# Mutations in a minibinder against a nuclear transport factor 2 family protein

The target is a nuclear transport factor 2 family protein from Gammaproteobacteria.

Target sequence: MDVSQTLIDLEMELVSPLARASVERIDALLSEGFEECGSSGKVITKADVMKAGGSIPEYSLSDFSVQMLGEGAALVKYRANTQGQNSYRSSVWVNYGNRWQMLHHQSTALPSDV

Starting binder sequence: SKREEAYELAREVALALRKYDAKGGKASEEVRKELAEKLKRIAKFFADEEIFLNLFWSLATALEKGSKETLGEIAESLIEIMEDAGIPLKGLQ

Structure prediction before any mutation:
Amino acid sequence: MDVSQTLIDLEMELVSPLARASVERIDALLSEGFEECGSSGKVITKADVMKAGGSIPEYSLSDFSVQMLGEGAALVKYRANTQGQNSYRSSVWVNYGNRWQMLHHQSTALPSDV
Amino acid sequence: SKREEAYELAREVALALRKYDAKGGKASEEVRKELAEKLKRIAKFFADEEIFLNLFWSLATALEKGSKETLGEIAESLIEIMEDAGIPLKGLQ
Repeated sequence: MDVSQTLIDLEMELVSPLARASVERIDALLSEGFEECGSSGKVITKADVMKAGGSIPEYSLSDFSVQMLGEGAALVKYRANTQGQNSYRSSVWVNYGNRWQMLHHQSTALPSDV
Repeated sequence: SKREEAYELAREVALALRKYDAKGGKASEEVRKELAEKLKRIAKFFADEEIFLNLFWSLATALEKGSKETLGEIAESLIEIMEDAGIPLKGLQ
């Protein structure tokens, strides 16, 4: 499995109910310096994500673009839909020798289609 | 704005939950479904952030399908989540 498909699979895993219910898996997928920001305007840290629990509805991810930024770094961009709401996302992934971890995630809520 | 709509919906739901909690702690299935749908509408404003979508969606599920939490406890959770999401419900905390 190439790096692009590996990262696409990891993105899909991070929005899955199974992964979000697993502190161990979230810890493995997020770097120590992980931060994200979206509609709330709050900078959300790895600790914030690991503290959260509960359930989410399913997401549909599409239109993936994976761009290598050098050895062990990649930019992943894609669209997400859940509950009729669309967003455009970007993630920076890093691999310092043994696994890919997300360093940063940015989302922009998109207007309704028409 | 979407933030203003989220604020008004959350305030409405929190106050209604506190009211039913004070009146004996029960709400009809119809009222629970109505309030849960409003919580899901709030959740959709944060659909680009899984952490907040998770929190609001879980409250909606607890209200609609029942849980060990009281209506008052659900109201207090909603107020706390709104503060964490940067939209504090003035006068309710």

Every structure and binding outcome described here is computed rather than measured.

## L to H at position 53, D to N at position 84

In the starting design, the first incumbent, binder L53 rests against target P57 and Y59, while binder D84 grazes target K42. Prediction places this variant far below the incumbent, which stays.

No reliable bound arrangement emerges. Polar, bulky histidine may fit poorly against the proline and tyrosine rings, but neither mutation is tested alone.

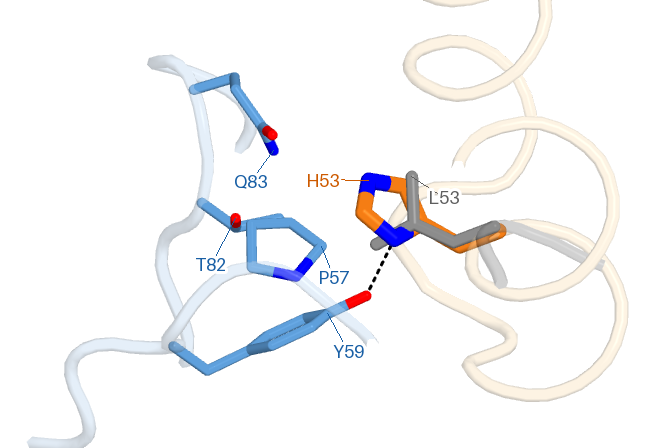
L to H at position 53, with the old side chain gray, the new one orange, and target P57, Y59, T82 and Q83 blue. Each close-up shows one of several predicted models, with close polar atoms joined by dashes; the text counts only contacts that most of the models share.

## E to S at position 50

Binder E50 contacts target V15, R20 and Y59 and forms a salt bridge with R89, close to the target's like-charged E36. The mutation is likely a setback and is dropped.

Serine hydrogen-bonds to target R20, which probably cannot repay the lost packing and side-chain link to R89.

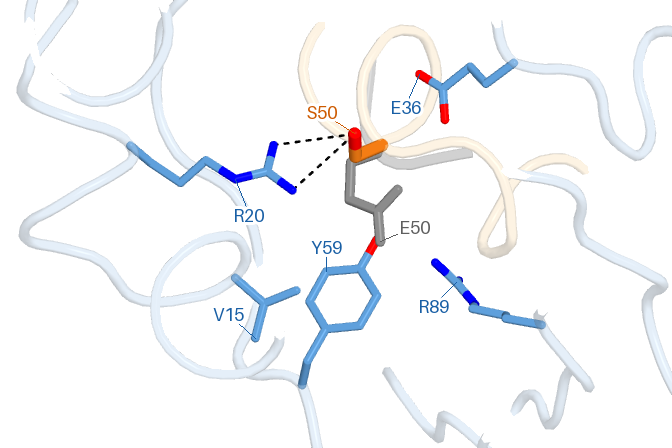
E to S at position 50, with target V15, R20, E36, Y59 and R89.

## F to N at position 45, N to F at position 54

Binder F45 brushes target S39, while binder N54 hydrogen-bonds to the target's G53 backbone and contacts G54 and I56. In predicted standing, this pair roughly matches the incumbent, which stays.

Binder N45 remains peripheral, and F54 lies against target S55 and I56. Aromatic packing may offset the lost hydrogen bond.

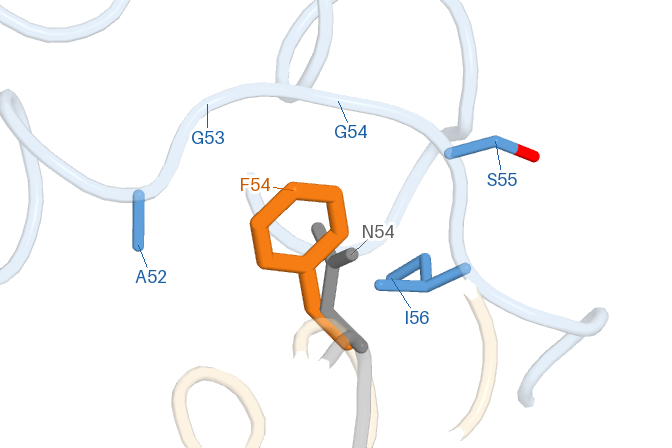
N to F at position 54, with target G53, G54, S55 and I56.

## L to T at position 53

Binder L53, in helix 3, sits against target P57 and Y59. With this mutation, binding is predicted to be better, and the variant becomes the incumbent.

Threonine keeps the contact with target P57 and hydrogen-bonds to Y59. Further along, binder L55 reaches target A52 and binder T61 bonds to target S55, although some other contacts lapse. A smaller side chain may let the helix settle more favorably.

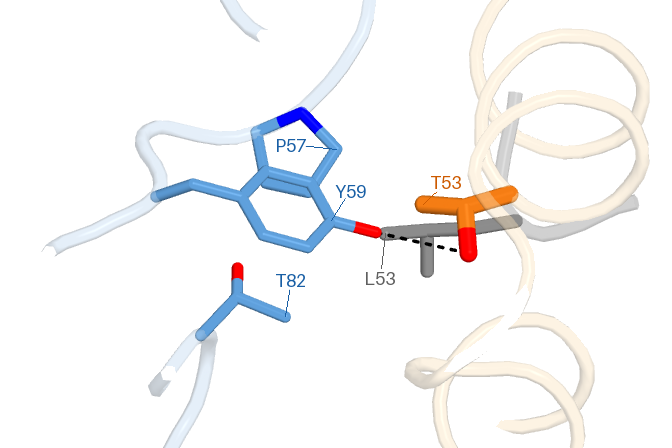
L to T at position 53, with target P57, Y59 and T82.

## E to M at position 50

Binder E50 pairs with target R89 while touching V15, R20 and Y59. Against the target, methionine is predicted to make a far worse binder, so glutamate stays.

Methionine keeps the packing and adds target I56, but loses the salt bridge. The target's R89 probably needs a polar partner here.

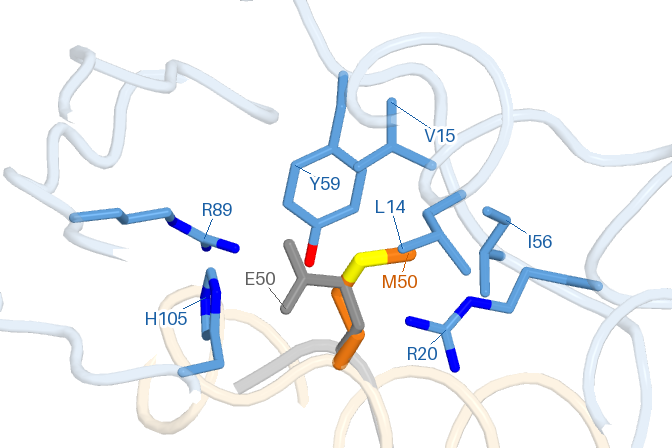
E to M at position 50, with target V15, R20, I56, Y59 and R89.

## I to Y at position 51

Binder I51, in helix 3, contacts target I44, D48 and V49. Under this mutation, predicted binding is far better, and tyrosine is carried forward.

Tyrosine spans target K42, I44, D48 and A52. Binder F52 also gains target K42, and binder N54 bonds to the target's A52 backbone. The broad ring probably covers this surface between strand and helix more fully than isoleucine.

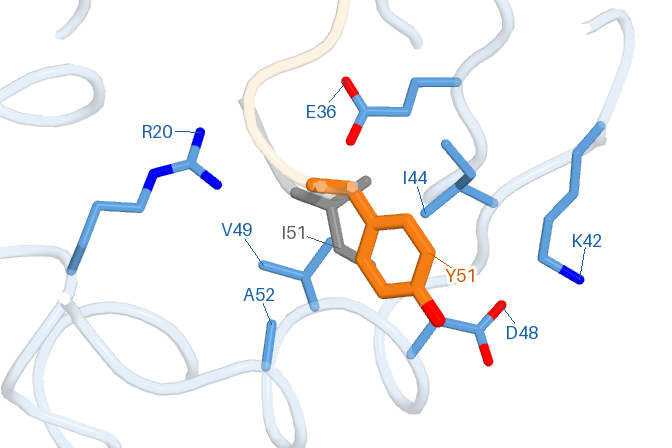
I to Y at position 51, with target K42, I44, D48, V49 and A52.

## F to N at position 46, A to S at position 47

Binder F46 leans on target S40, while binder A47 contacts target Q85 and bonds through its backbone to target Y59. Modelling ranks the pair below the incumbent, and neither is kept.

Asparagine hydrogen-bonds to target S39, and serine retains target Q85 but loses the Y59 bond. Losing either that bond or the aromatic packing could be responsible.

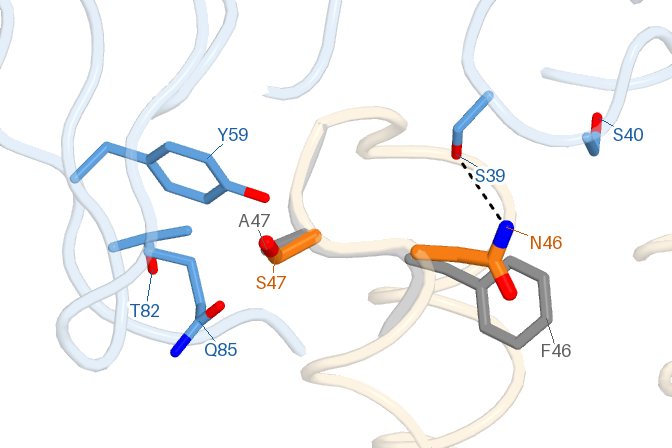
F to N at position 46 and A to S at position 47, with target S39, S40, Y59 and Q85.

## D to S at position 48, Y to N at position 51

Binder loop residue D48 hydrogen-bonds to target S39 and S107 and touches A109. Binder Y51 covers target K42, I44, D48 and A52. The pair is likely a severe setback and is discarded.

The complex cannot be modelled with confidence. Shortening both side chains plausibly weakens two anchors, though their shares are unknown.

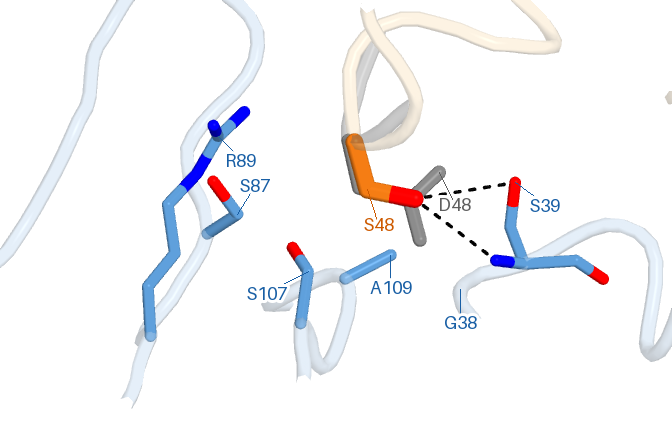
D to S at binder position 48, with target S39, R89, S107 and A109.

## S to T at position 58

Binder S58 makes only glancing contact with target A52 and S55 in the incumbent. The variant's computed standing is about the same, and serine stays.

Threonine is equally marginal, so its extra methyl group apparently finds little to engage.

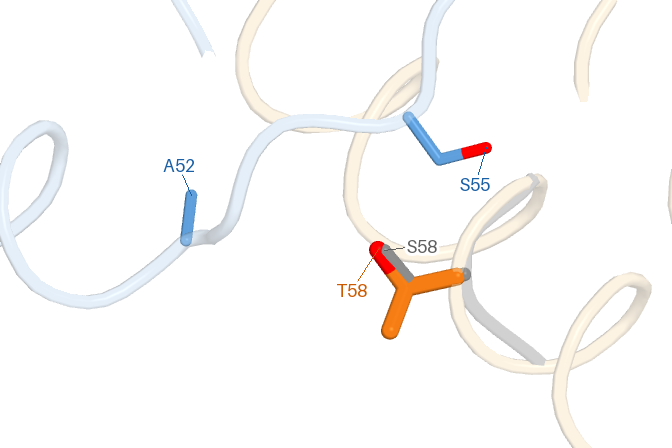
S to T at position 58, with target A52 and S55.

## E to T at position 50, T to V at position 53

Binder E50 contacts target V15, R20, Y59 and R89, and binder T53 now rests on target P57 alone. If both mutations are made, binding is expected to improve, and this variant becomes the incumbent.

Binder T50 lies against target R20 and Y59 and hydrogen-bonds to Y59 and R89, while binder V53 keeps target P57. Threonine may satisfy the arginine without placing negative charge near target E36, and valine may suit the nonpolar proline. Neither can be credited alone.

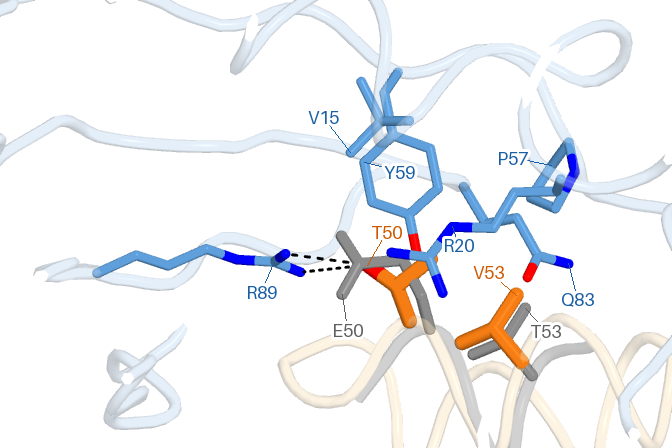
E to T at position 50 and T to V at position 53, with target R20, P57, Y59 and R89.

## N to D at position 54

Binder N54 touches target A52 and I56 and bonds to the backbone of G53 and S55. Against the target, aspartate makes for an essentially unchanged binder in the prediction, so it is not adopted.

Similar in shape, it keeps these contacts and adds a bond to the target's G54 backbone, without evident benefit.

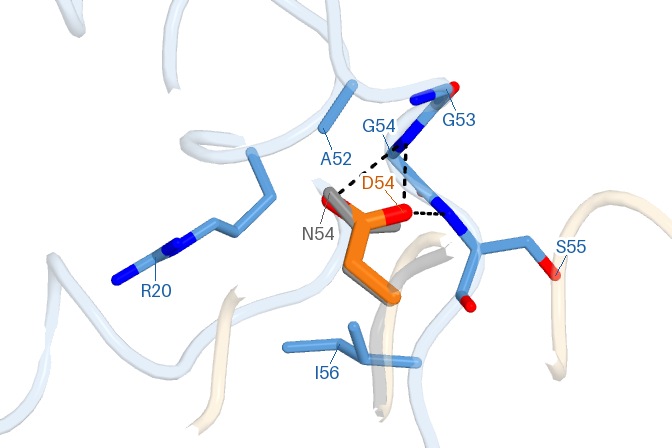
N to D at position 54, with target A52, G53, G54, S55 and I56.

## K to L at position 44

Binder K44, in helix 2, lies along target Q83 and Q85. Under this mutation, modelled binding is largely unaffected, and lysine stays.

Leucine retains only target Q83, while target Y59 trades a hydrogen bond with binder T50 for one with binder A47. The lysine's charge appears dispensable.

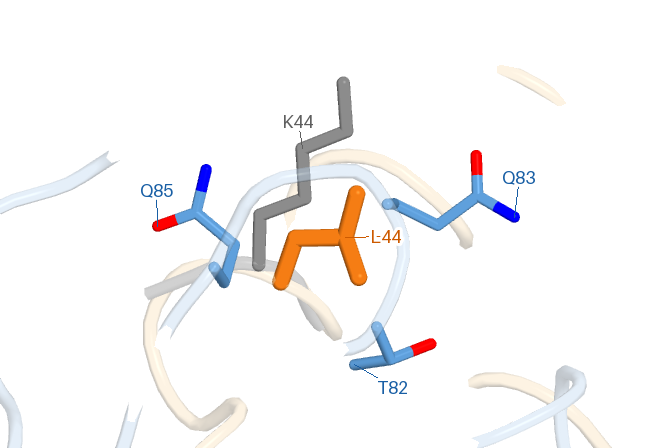
K to L at position 44, with target T82, Q83 and Q85.

## W to Y at position 57, A to H at position 85

Binder W57 covers target S55, I56, P57 and Q83, bonding to Q83 and, through its own backbone, to S55. Binder A85 skims target S40. Computation puts this pair below the incumbent, which stays.

Tyrosine keeps the same neighbors but loses the S55 bond, histidine remains peripheral, and binder D48 loses side-chain contacts with target S107. The smaller ring may be responsible, but its effect is not isolated.

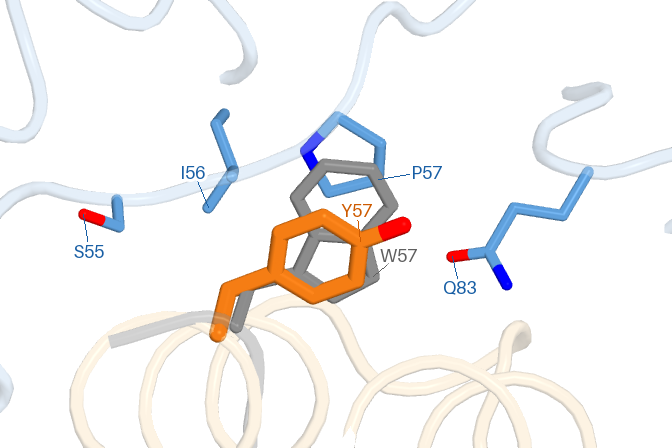
W to Y at position 57, with target S55, I56, P57 and Q83.

## T to N at position 61

Binder T61, in helix 3, hydrogen-bonds to target S55. The mutation is likely neutral and is not carried forward.

Asparagine makes the same bond, suggesting that either polar side chain serves.

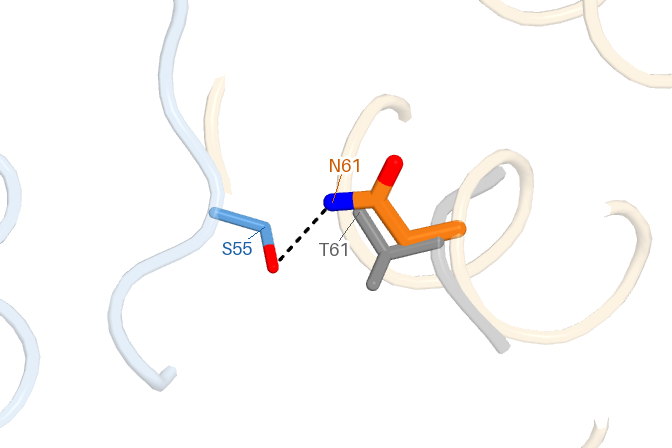
T to N at position 61, with target S55.

## D to E at position 84

Binder D84, in helix 4, rests against target K42. The variant's predicted standing is about level with the incumbent, so aspartate stays.

The longer glutamate forms a salt bridge with target K42 but also approaches target D48. Attraction and repulsion may cancel.

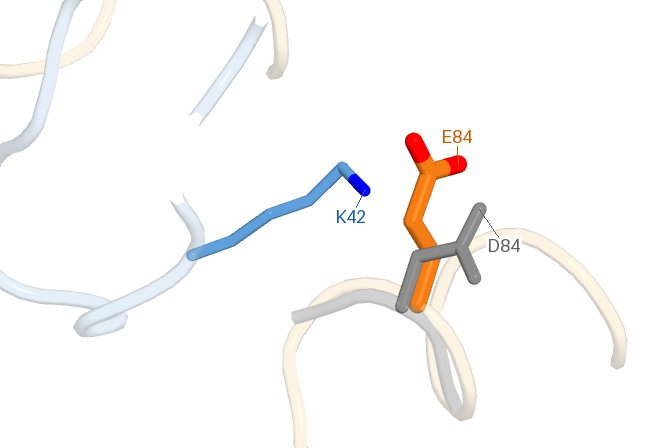
D to E at position 84, with target K42.

## E to S at position 49, F to V at position 52

Binder E49 nestles against target G38, S39 and S40, hydrogen-bonding to each. Binder F52 contacts target S40, K42 and I44. With both mutations, binding is expected to be far poorer, and the incumbent stands.

Both new side chains only graze the target. They are probably too short to hold its loop around S40, though either could account for most of the loss.

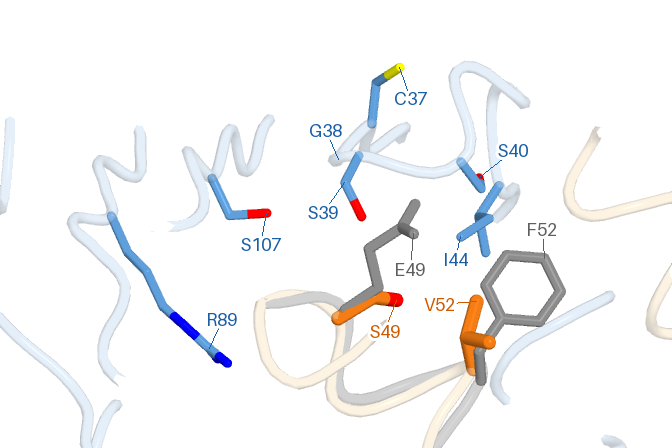
E to S at position 49 and F to V at position 52, with target G38, S39, S40 and I44.

## The final design and what the target favors

The best design carries E to T at position 50, I to Y at position 51 and L to V at position 53. It is predicted to bind far better than the start, with a confidently modelled interface.

Final binder sequence: SKREEAYELAREVALALRKYDAKGGKASEEVRKELAEKLKRIAKFFADETYFVNLFWSLATALEKGSKETLGEIAESLIEIMEDAGIPLKGLQ

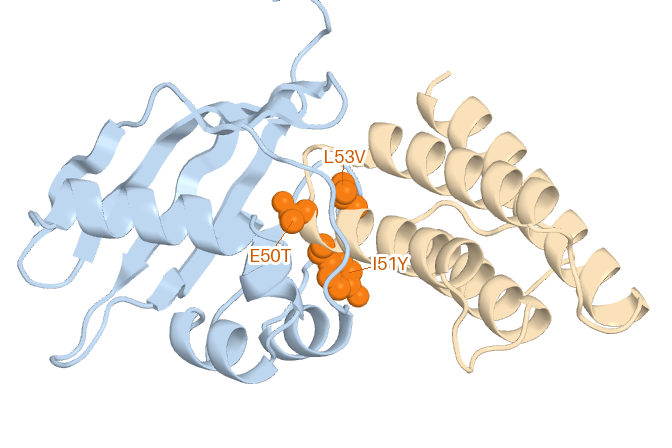
The final complex, with the target pale blue, the binder pale orange and side chains that differ from the start as orange spheres.

The predictions favor an interface carried by binder helix 3 and the preceding loop. The clearest preference is tyrosine at position 51, across target I44, D48 and A52. Position 53 favors a compact, branched side chain against target P57, and position 50 a polar one that both packs and bonds to target R89.

Paired mutations support, less directly, keeping binder D48 and E49 for hydrogen bonds around target S39, binder F52 over target S40 and I44, and binder W57 along target S55 to P57. Binder positions 44, 45, 54, 58, 61 and 84 each tolerate a replacement without predicted gain.

The predictions disfavor serine or methionine at position 50 and, on paired evidence, histidine at 53, polar replacements at 46 and 47, and shorter side chains at 48, 49, 51, 52 and 57.